Mutations in a minibinder designed against a blue copper domain protein

The target was the blue (type 1) copper domain-containing protein from Solirubrobacterales bacterium.

Target sequence: MAGKDNVEVLAMFPSTLHVKTGTTVSFAMSPLTGETHTATFGPAGYLKPLADSFNGPIPSPTAIYPSSPPGTPLTLNPASHGNGFANTGALDEDVTTPLPPGAKITFTKPGTYHYQCLIHPFMRGTVVVTG

Starting binder sequence: GIIDLEINVDTKKLDKIFEKLGKNGIPKTEMSYYIPLDSPAGKELLKEFKKLLKKNKKAYREFLKAYDSDSDSDDDDVEININFGNVKFKFNFQ

The two are predicted to dock like this:
Amino acid sequence: MAGKDNVEVLAMFPSTLHVKTGTTVSFAMSPLTGETHTATFGPAGYLKPLADSFNGPIPSPTAIYPSSPPGTPLTLNPASHGNGFANTGALDEDVTTPLPPGAKITFTKPGTYHYQCLIHPFMRGTVVVTG
Amino acid sequence: GIIDLEINVDTKKLDKIFEKLGKNGIPKTEMSYYIPLDSPAGKELLKEFKKLLKKNKKAYREFLKAYDSDSDSDDDDVEININFGNVKFKFNFQ
């Protein structure tokens, strides 16, 4: 029989997360979602053209790929990339895709770190790092 | 088909549903949830959305049409997107 009536809720859960300095946070696609997302940090002016590239014929590689090399842990503080930019890259829980279902970021300095999905720019979240 | 409805409504009752969905996994953020409409969370969400949509007669008629069409033996799937600020609800009626 065909699929079941459902609603997919596209949002960050929770929208604000409070952690201590040095904490590694897992950004994960929840089970059964059919969506692809990123968790991308940085100044709005830097992120906007990256997000806009998904509306064009060829999305930016900077928007699709993780901002750290494969196997290298992704850390984040205000000086990262020179402007606070960090990207998990595209994530998908569907095991038939080449995309990972999640990524981890270690926050190394106190601060308020805003992020968004680049594919769905309305999806926003915040990580508040203290101590 | 796809029906895209933009409804600019702020509601505190949906926040309760979101808290239940996102309660696990510190230090963790989960992205998107899939909710069967016949589940307890799905029923509660649908009830609240019907109340909210009644204030917008055009949106209410479109939602009810999609919701009730599953009894017509029509093989057309309907997707209704409802946008609230930084959250999107994708209702799939199959």

All structures and binding outcomes described here were computed predictions, and none was measured.

Trial 1 introduced V87I into the binder's C-terminal strand, and predicted binding was stronger than for the starting design. Isoleucine lay against target A11, as valine had, and its extra methyl group may have filled the space beside that small residue better. This design became the reference, the best so far and the basis for further mutations.

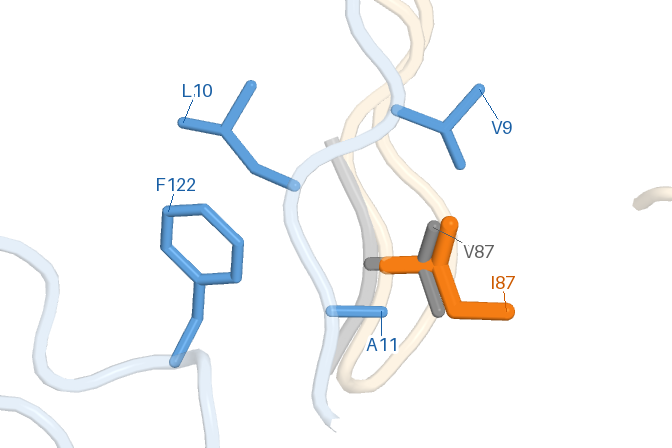
V87I beside target V9, L10, A11 and F122, with the old side chain in gray, the new one in orange and target residues in blue. Each close-up shows one of several predicted models, with close polar atoms joined by dashes; the text counts only contacts that most of the models share.

In trial 2, the loop mutation N86E left predicted binding about the same. Asparagine had formed a hydrogen bond with target R124, whereas glutamate only rested against it. Despite the opposite charges, no salt bridge appeared, and the mutation was not kept.

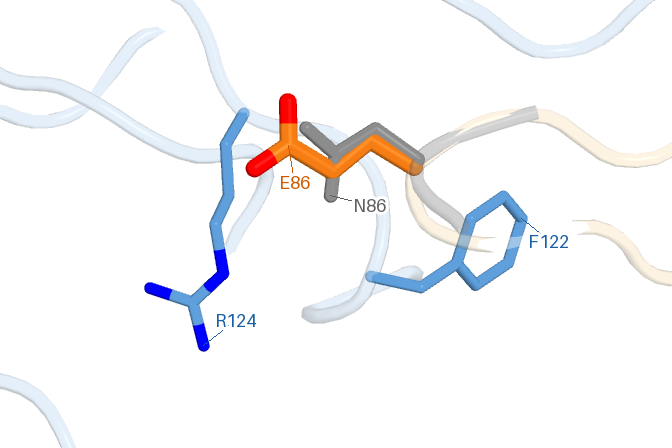
N86E with target F122 and R124.

Trial 3 tested Y34H in a binder strand and found the modelled interface essentially unchanged. Both rings touched target N6, E8 and L32, but the hydrogen bond moved from N6 to E8. One polar contact seemingly substituted for another, and the reference retained tyrosine.

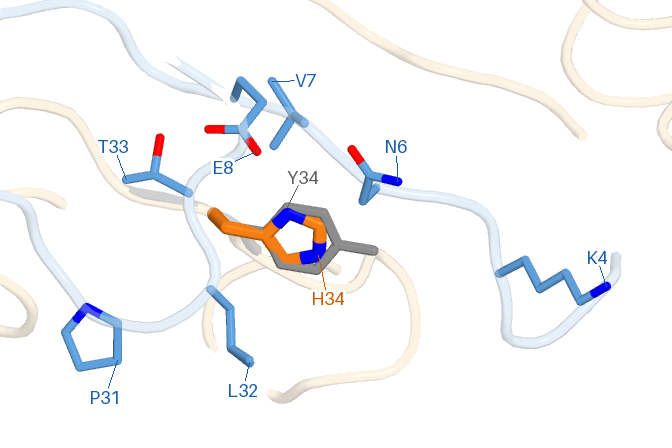
Y34H among target residues including N6, E8 and L32.

Trial 4 combined P27F, E30Y, M31H and D38W, and the modelled interface deteriorated. On the binder, Y30 gained packing against target F13 and S30, F27 lacked proline's contact with target V25, and W38 only grazed the target's N-terminus. H31 occupied methionine's place among target M12, M29 and H37, where a rigid, polar ring may have fitted less well than a flexible, nonpolar chain. No mutation could be singled out, and the set was dropped.

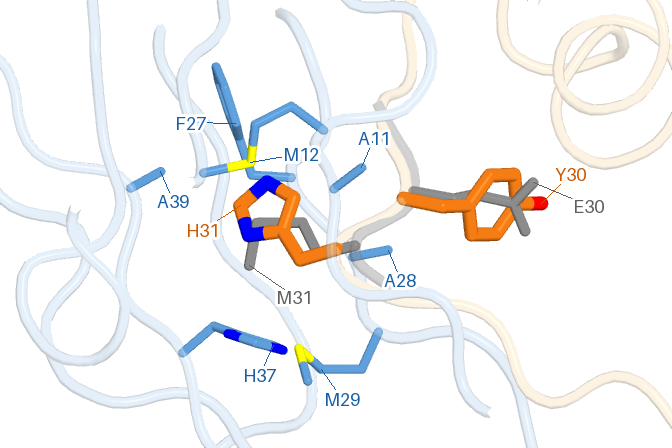
M31H and E30Y near target M12, A28, M29 and H37.

With K28Y, L37P, K90F and Q94L in trial 5, predicted binding was far weaker. The binder could not be placed reliably on the target, so its new contacts were unknown. In the reference, binder K90 formed a salt bridge with target E35, and binder L37 shared a backbone hydrogen bond with target D5. Phenylalanine has no charge and proline no backbone NH, so either could have contributed. None of the four was retained.

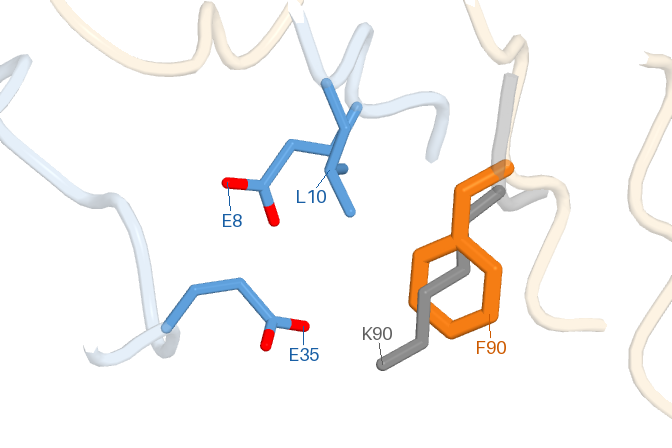
K90F with target E8, L10 and E35.

Trial 6 placed S32L in the loop between two binder strands, and the modelled interface deteriorated sharply. Serine had hydrogen-bonded to target H37 and, through the backbone, to target A11. Leucine lost these bonds and lay against target V9, L10 and T33, while binder P27 lost its contacts with target T23 and S26. The bulkier side chain probably displaced this stretch of the binder. Serine was kept.

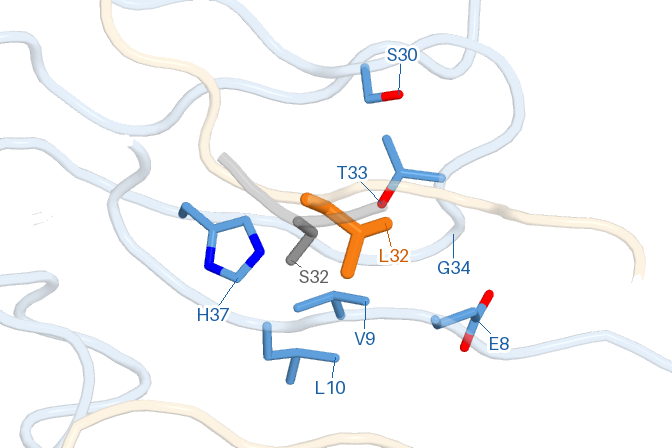
S32L amid target V9, L10, S30, T33 and H37.

The strand mutation E30I, in trial 7, made little difference to predicted binding. Isoleucine preserved the backbone hydrogen bond to target F13 and added packing against target A28, M29 and S30, but neighbouring binder M31 lost contact with target M29. Gains and losses may have cancelled, and the reference stayed as it was.

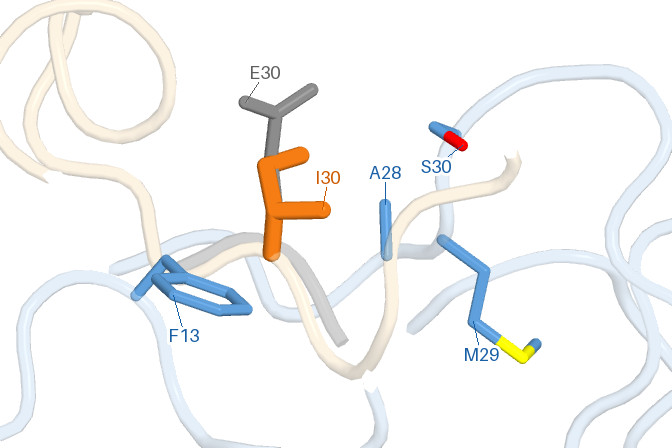
E30I beside target F13, A28, M29 and S30.

In trial 8, L37H made predicted binding much weaker. This loop leucine had rested on target D5, N6 and V7. Histidine still hydrogen-bonded to the D5 backbone but no longer reached V7. Binder I35 also lost its packing on target V7, and binder N92 its side-chain contacts with target N6. A nonpolar side chain here appeared to help seat the binder along the target's first strand, and leucine remained.

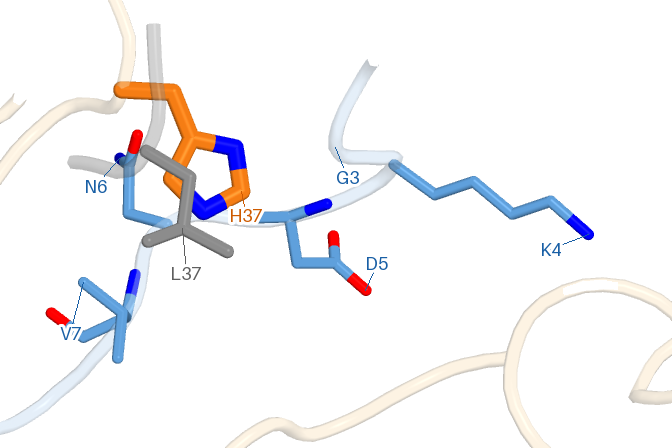
L37H with target D5, N6 and V7, the old binder superimposed on the new pose.

Trial 9 made the strand mutation N83R, and the modelled interface improved. Asparagine had made no consistent contact with the target, whereas the longer arginine reached target F122. Arginine can lie favorably against an aromatic ring, which plausibly explained the gain, although binder L45 also came into contact with target V7. The reference now carried V87I and N83R.

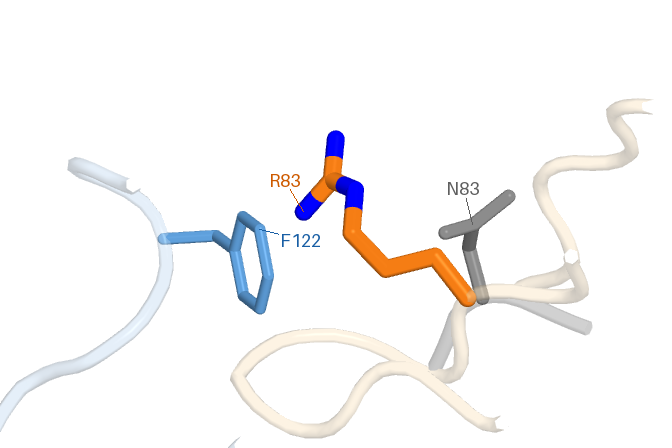
N83R next to target F122.

Trial 10 brought together K28R, I35K, L45E and K90Q, and predicted binding was far weaker. Binder R28 still touched target S26, but Q90 lost both the salt bridge to target E35 and the backbone hydrogen bond to target E8. Binder K35 and E45 also placed charges near the nonpolar target V7. Either effect could have been costly, and the set was discarded.

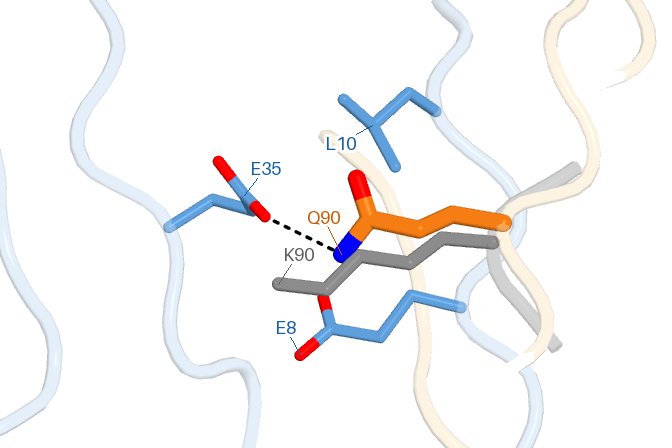
K90Q near target E8, L10 and E35.

Predicted binding was weaker with E30L in trial 11. Leucine kept the backbone hydrogen bond to target F13 and added contact with target A28, while binder L45 lost contact with target V7. The contacts did not explain why leucine was unfavorable when isoleucine had been neutral in the earlier reference. Glutamate stayed.

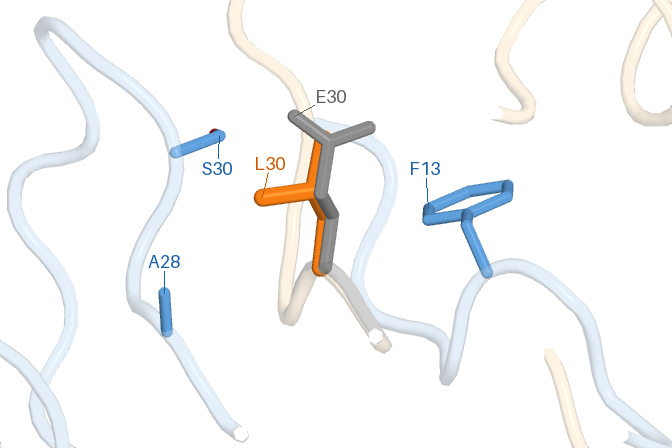
E30L with target F13, A28 and S30.

Trial 12 introduced F89A into the C-terminal strand, and the modelled interface deteriorated. The phenylalanine ring had covered target V7 and V9, whereas alanine scarcely reached target V7 and E8. Lost hydrophobic packing was the likely cause, and the mutation was rejected.

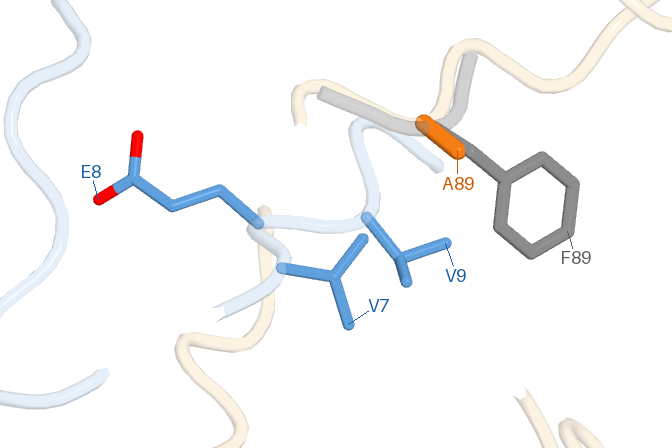
F89A opposite target V7, E8 and V9.

In trial 13, F18M in the binder's first helix weakened predicted binding. Methionine touched target V9 and F13 just as phenylalanine had, although binder M31 lost contact with target T38 and A39. A broad, rigid ring may have filled this hydrophobic site better than a flexible chain. The reference kept phenylalanine.

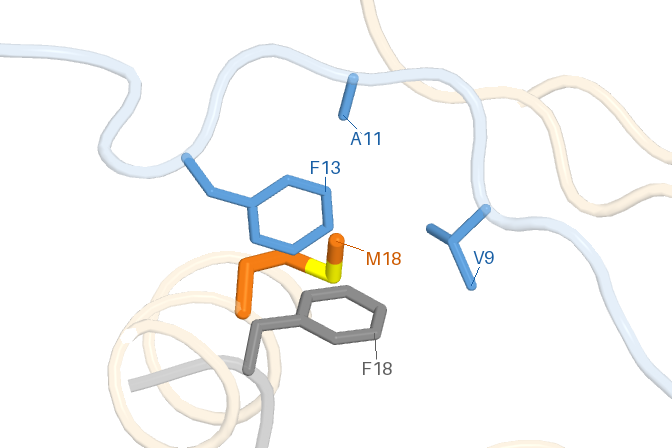
F18M beside target V9, A11 and F13.

Trial 14 combined P27D, K28E, D38E and F93L, and predicted binding was stronger. In a binder loop, D27 kept the contact with target T23 and the backbone hydrogen bond to target S26, and also touched target V19. Like their predecessors, binder E28 lay against target S26, binder L93 lay against target D5, and binder E38 had no lasting contact. These small differences did not clearly account for the gain, and no single mutation could be credited. All four entered the reference.

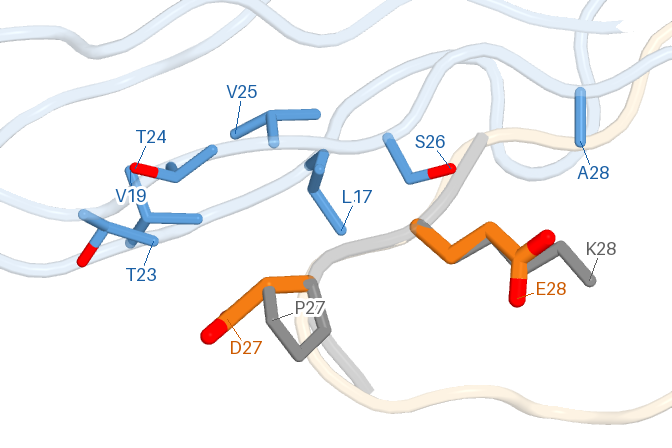
P27D and K28E along target V19, T23, V25 and S26.

Trial 15 tested I87L, with no appreciable change in predicted binding. Isoleucine had packed against target A11, while leucine only brushed target L10, A11 and F13, and binder N86 lost its hydrogen bond to the backbone of target F122. The looser contacts carried no evident penalty, but isoleucine remained in the reference.

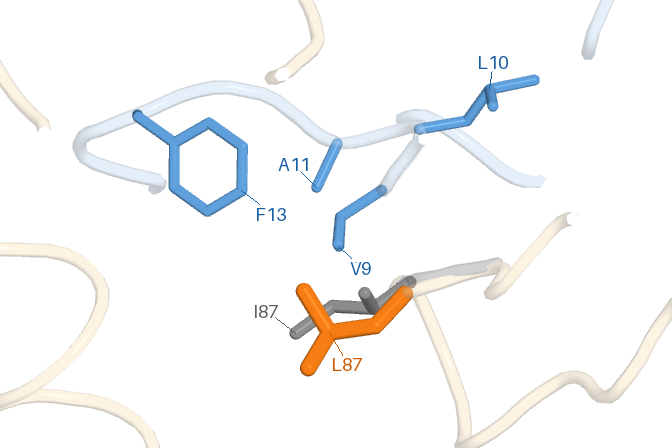
I87L near target V9, L10, A11 and F13.

When trial 16 applied E30D, Y33D, Y34H and R83K, the modelled interface deteriorated. Binder D30 and D33 kept their backbone hydrogen bonds, and K83 still touched target F122, but D33 lacked tyrosine's packing against target S30. Y34H alone had been neutral earlier. Replacing an aromatic ring with a charge beside target F13 was a plausible cause, though Y33D was never tested alone. The set was not carried forward.

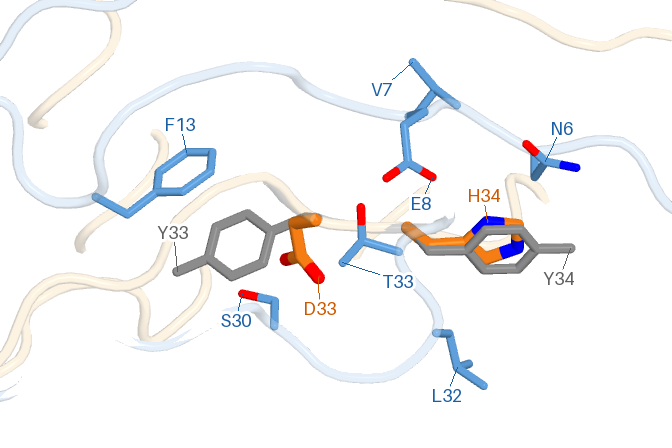
Y34H and Y33D with target N6, E8, F13, S30 and L32.

In trial 17, D27V gave weaker predicted binding. Valine held the backbone hydrogen bond to target S26 and the contact with target T23, but touched target V25 in place of V19, and binder T29 lost contact with target M12. Hydrophobicity alone seemed not to be what this loop position needed, despite the nearby valines. Aspartate was retained.

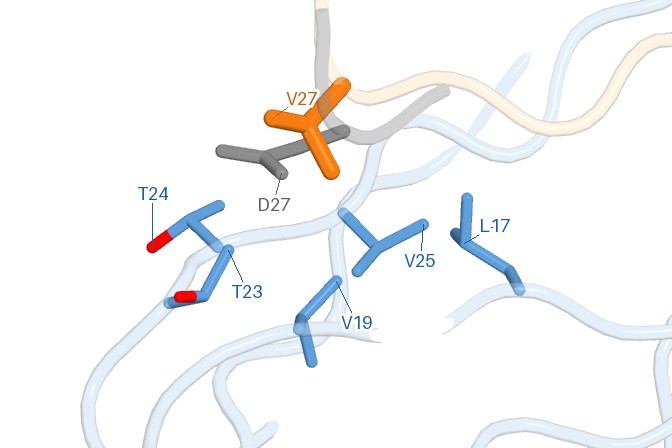
D27V beside target V19, T23 and V25.

The strand mutation N92T, in trial 18, left predicted binding much as it was. Threonine kept the backbone hydrogen bond to target N6 but lost asparagine's side-chain contacts with it, and binder Y34 lost its hydrogen bond to the same residue. Backbone pairing apparently mattered more here than the side-chain bonds. The reference was unchanged.

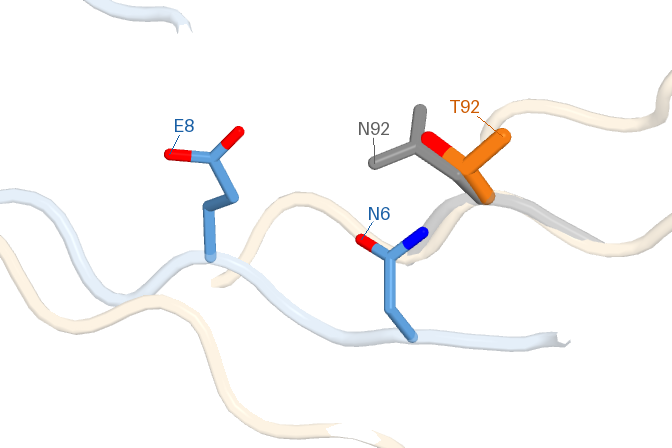
N92T with target N6 and E8.

Trial 19 introduced F18E, E30G, I35V and N86H, and the modelled interface deteriorated greatly. Binder E18 no longer reached target V9, V35 lost packing against target V7, and H86 lost the hydrogen bond to the backbone of target F122. Binder G30 kept its backbone bond, though glycine may have loosened the strand. Reduced cover of the target's valines probably contributed, but the effects could not be separated, and the set was dropped.

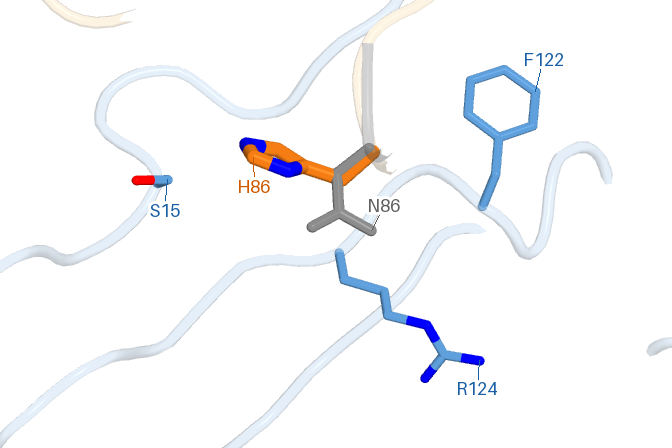
N86H near target S15, F122 and R124.

The best design overall was the reference from trial 14, carrying P27D, K28E, D38E, N83R, V87I and F93L. Its predicted binding was far stronger than that of the starting design, and its interface was modelled with confidence.

Final binder sequence: GIIDLEINVDTKKLDKIFEKLGKNGIDETEMSYYIPLESPAGKELLKEFKKLLKKNKKAYREFLKAYDSDSDSDDDDVEINIRFGNIKFKFNLQ

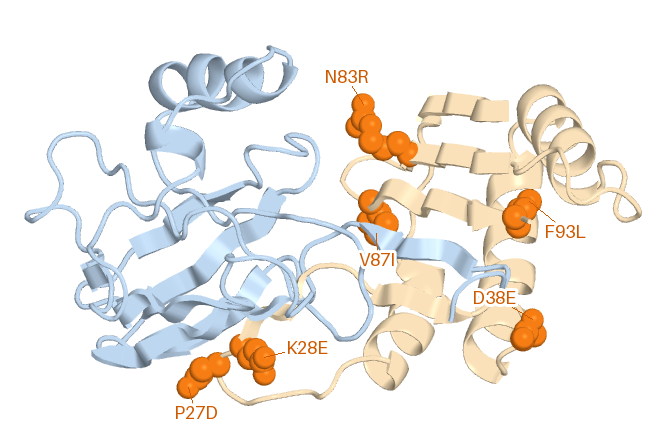
The final complex, with the target in pale blue, the binder in pale orange and side chains that differ from the start as orange spheres.

Taken together, the predictions favored a binder that paired its backbone with the target's strands. Binder residues 27 to 31 ran along target S26 to S30, while residues 32 to 37 and 88 to 92 paired with the target stretch from D5 to A11. On this framework they favored nonpolar cover for target V7, V9, A11 and F13, supplied by aromatic rings at binder positions 18 and 89, leucine at 37, and isoleucine or leucine at 87. They also favored a small, hydrogen-bonding serine at 32, arginine at 83 within reach of target F122, and aspartate over valine at 27. Support for binder M31, Y33, I35 and the K90 salt bridge to target E35 was less direct, since these changed only in combinations.

The changes to avoid, by these predictions, were chiefly bulk at binder position 32 and a polar ring at 37, followed by loss of the aromatic rings at 18 and 89 and, less certainly, charges beside target V7, V9 and F13. Added hydrophobic contact at binder position 30 brought no predicted benefit, while positions 34, 86 and 92 each tolerated another polar side chain.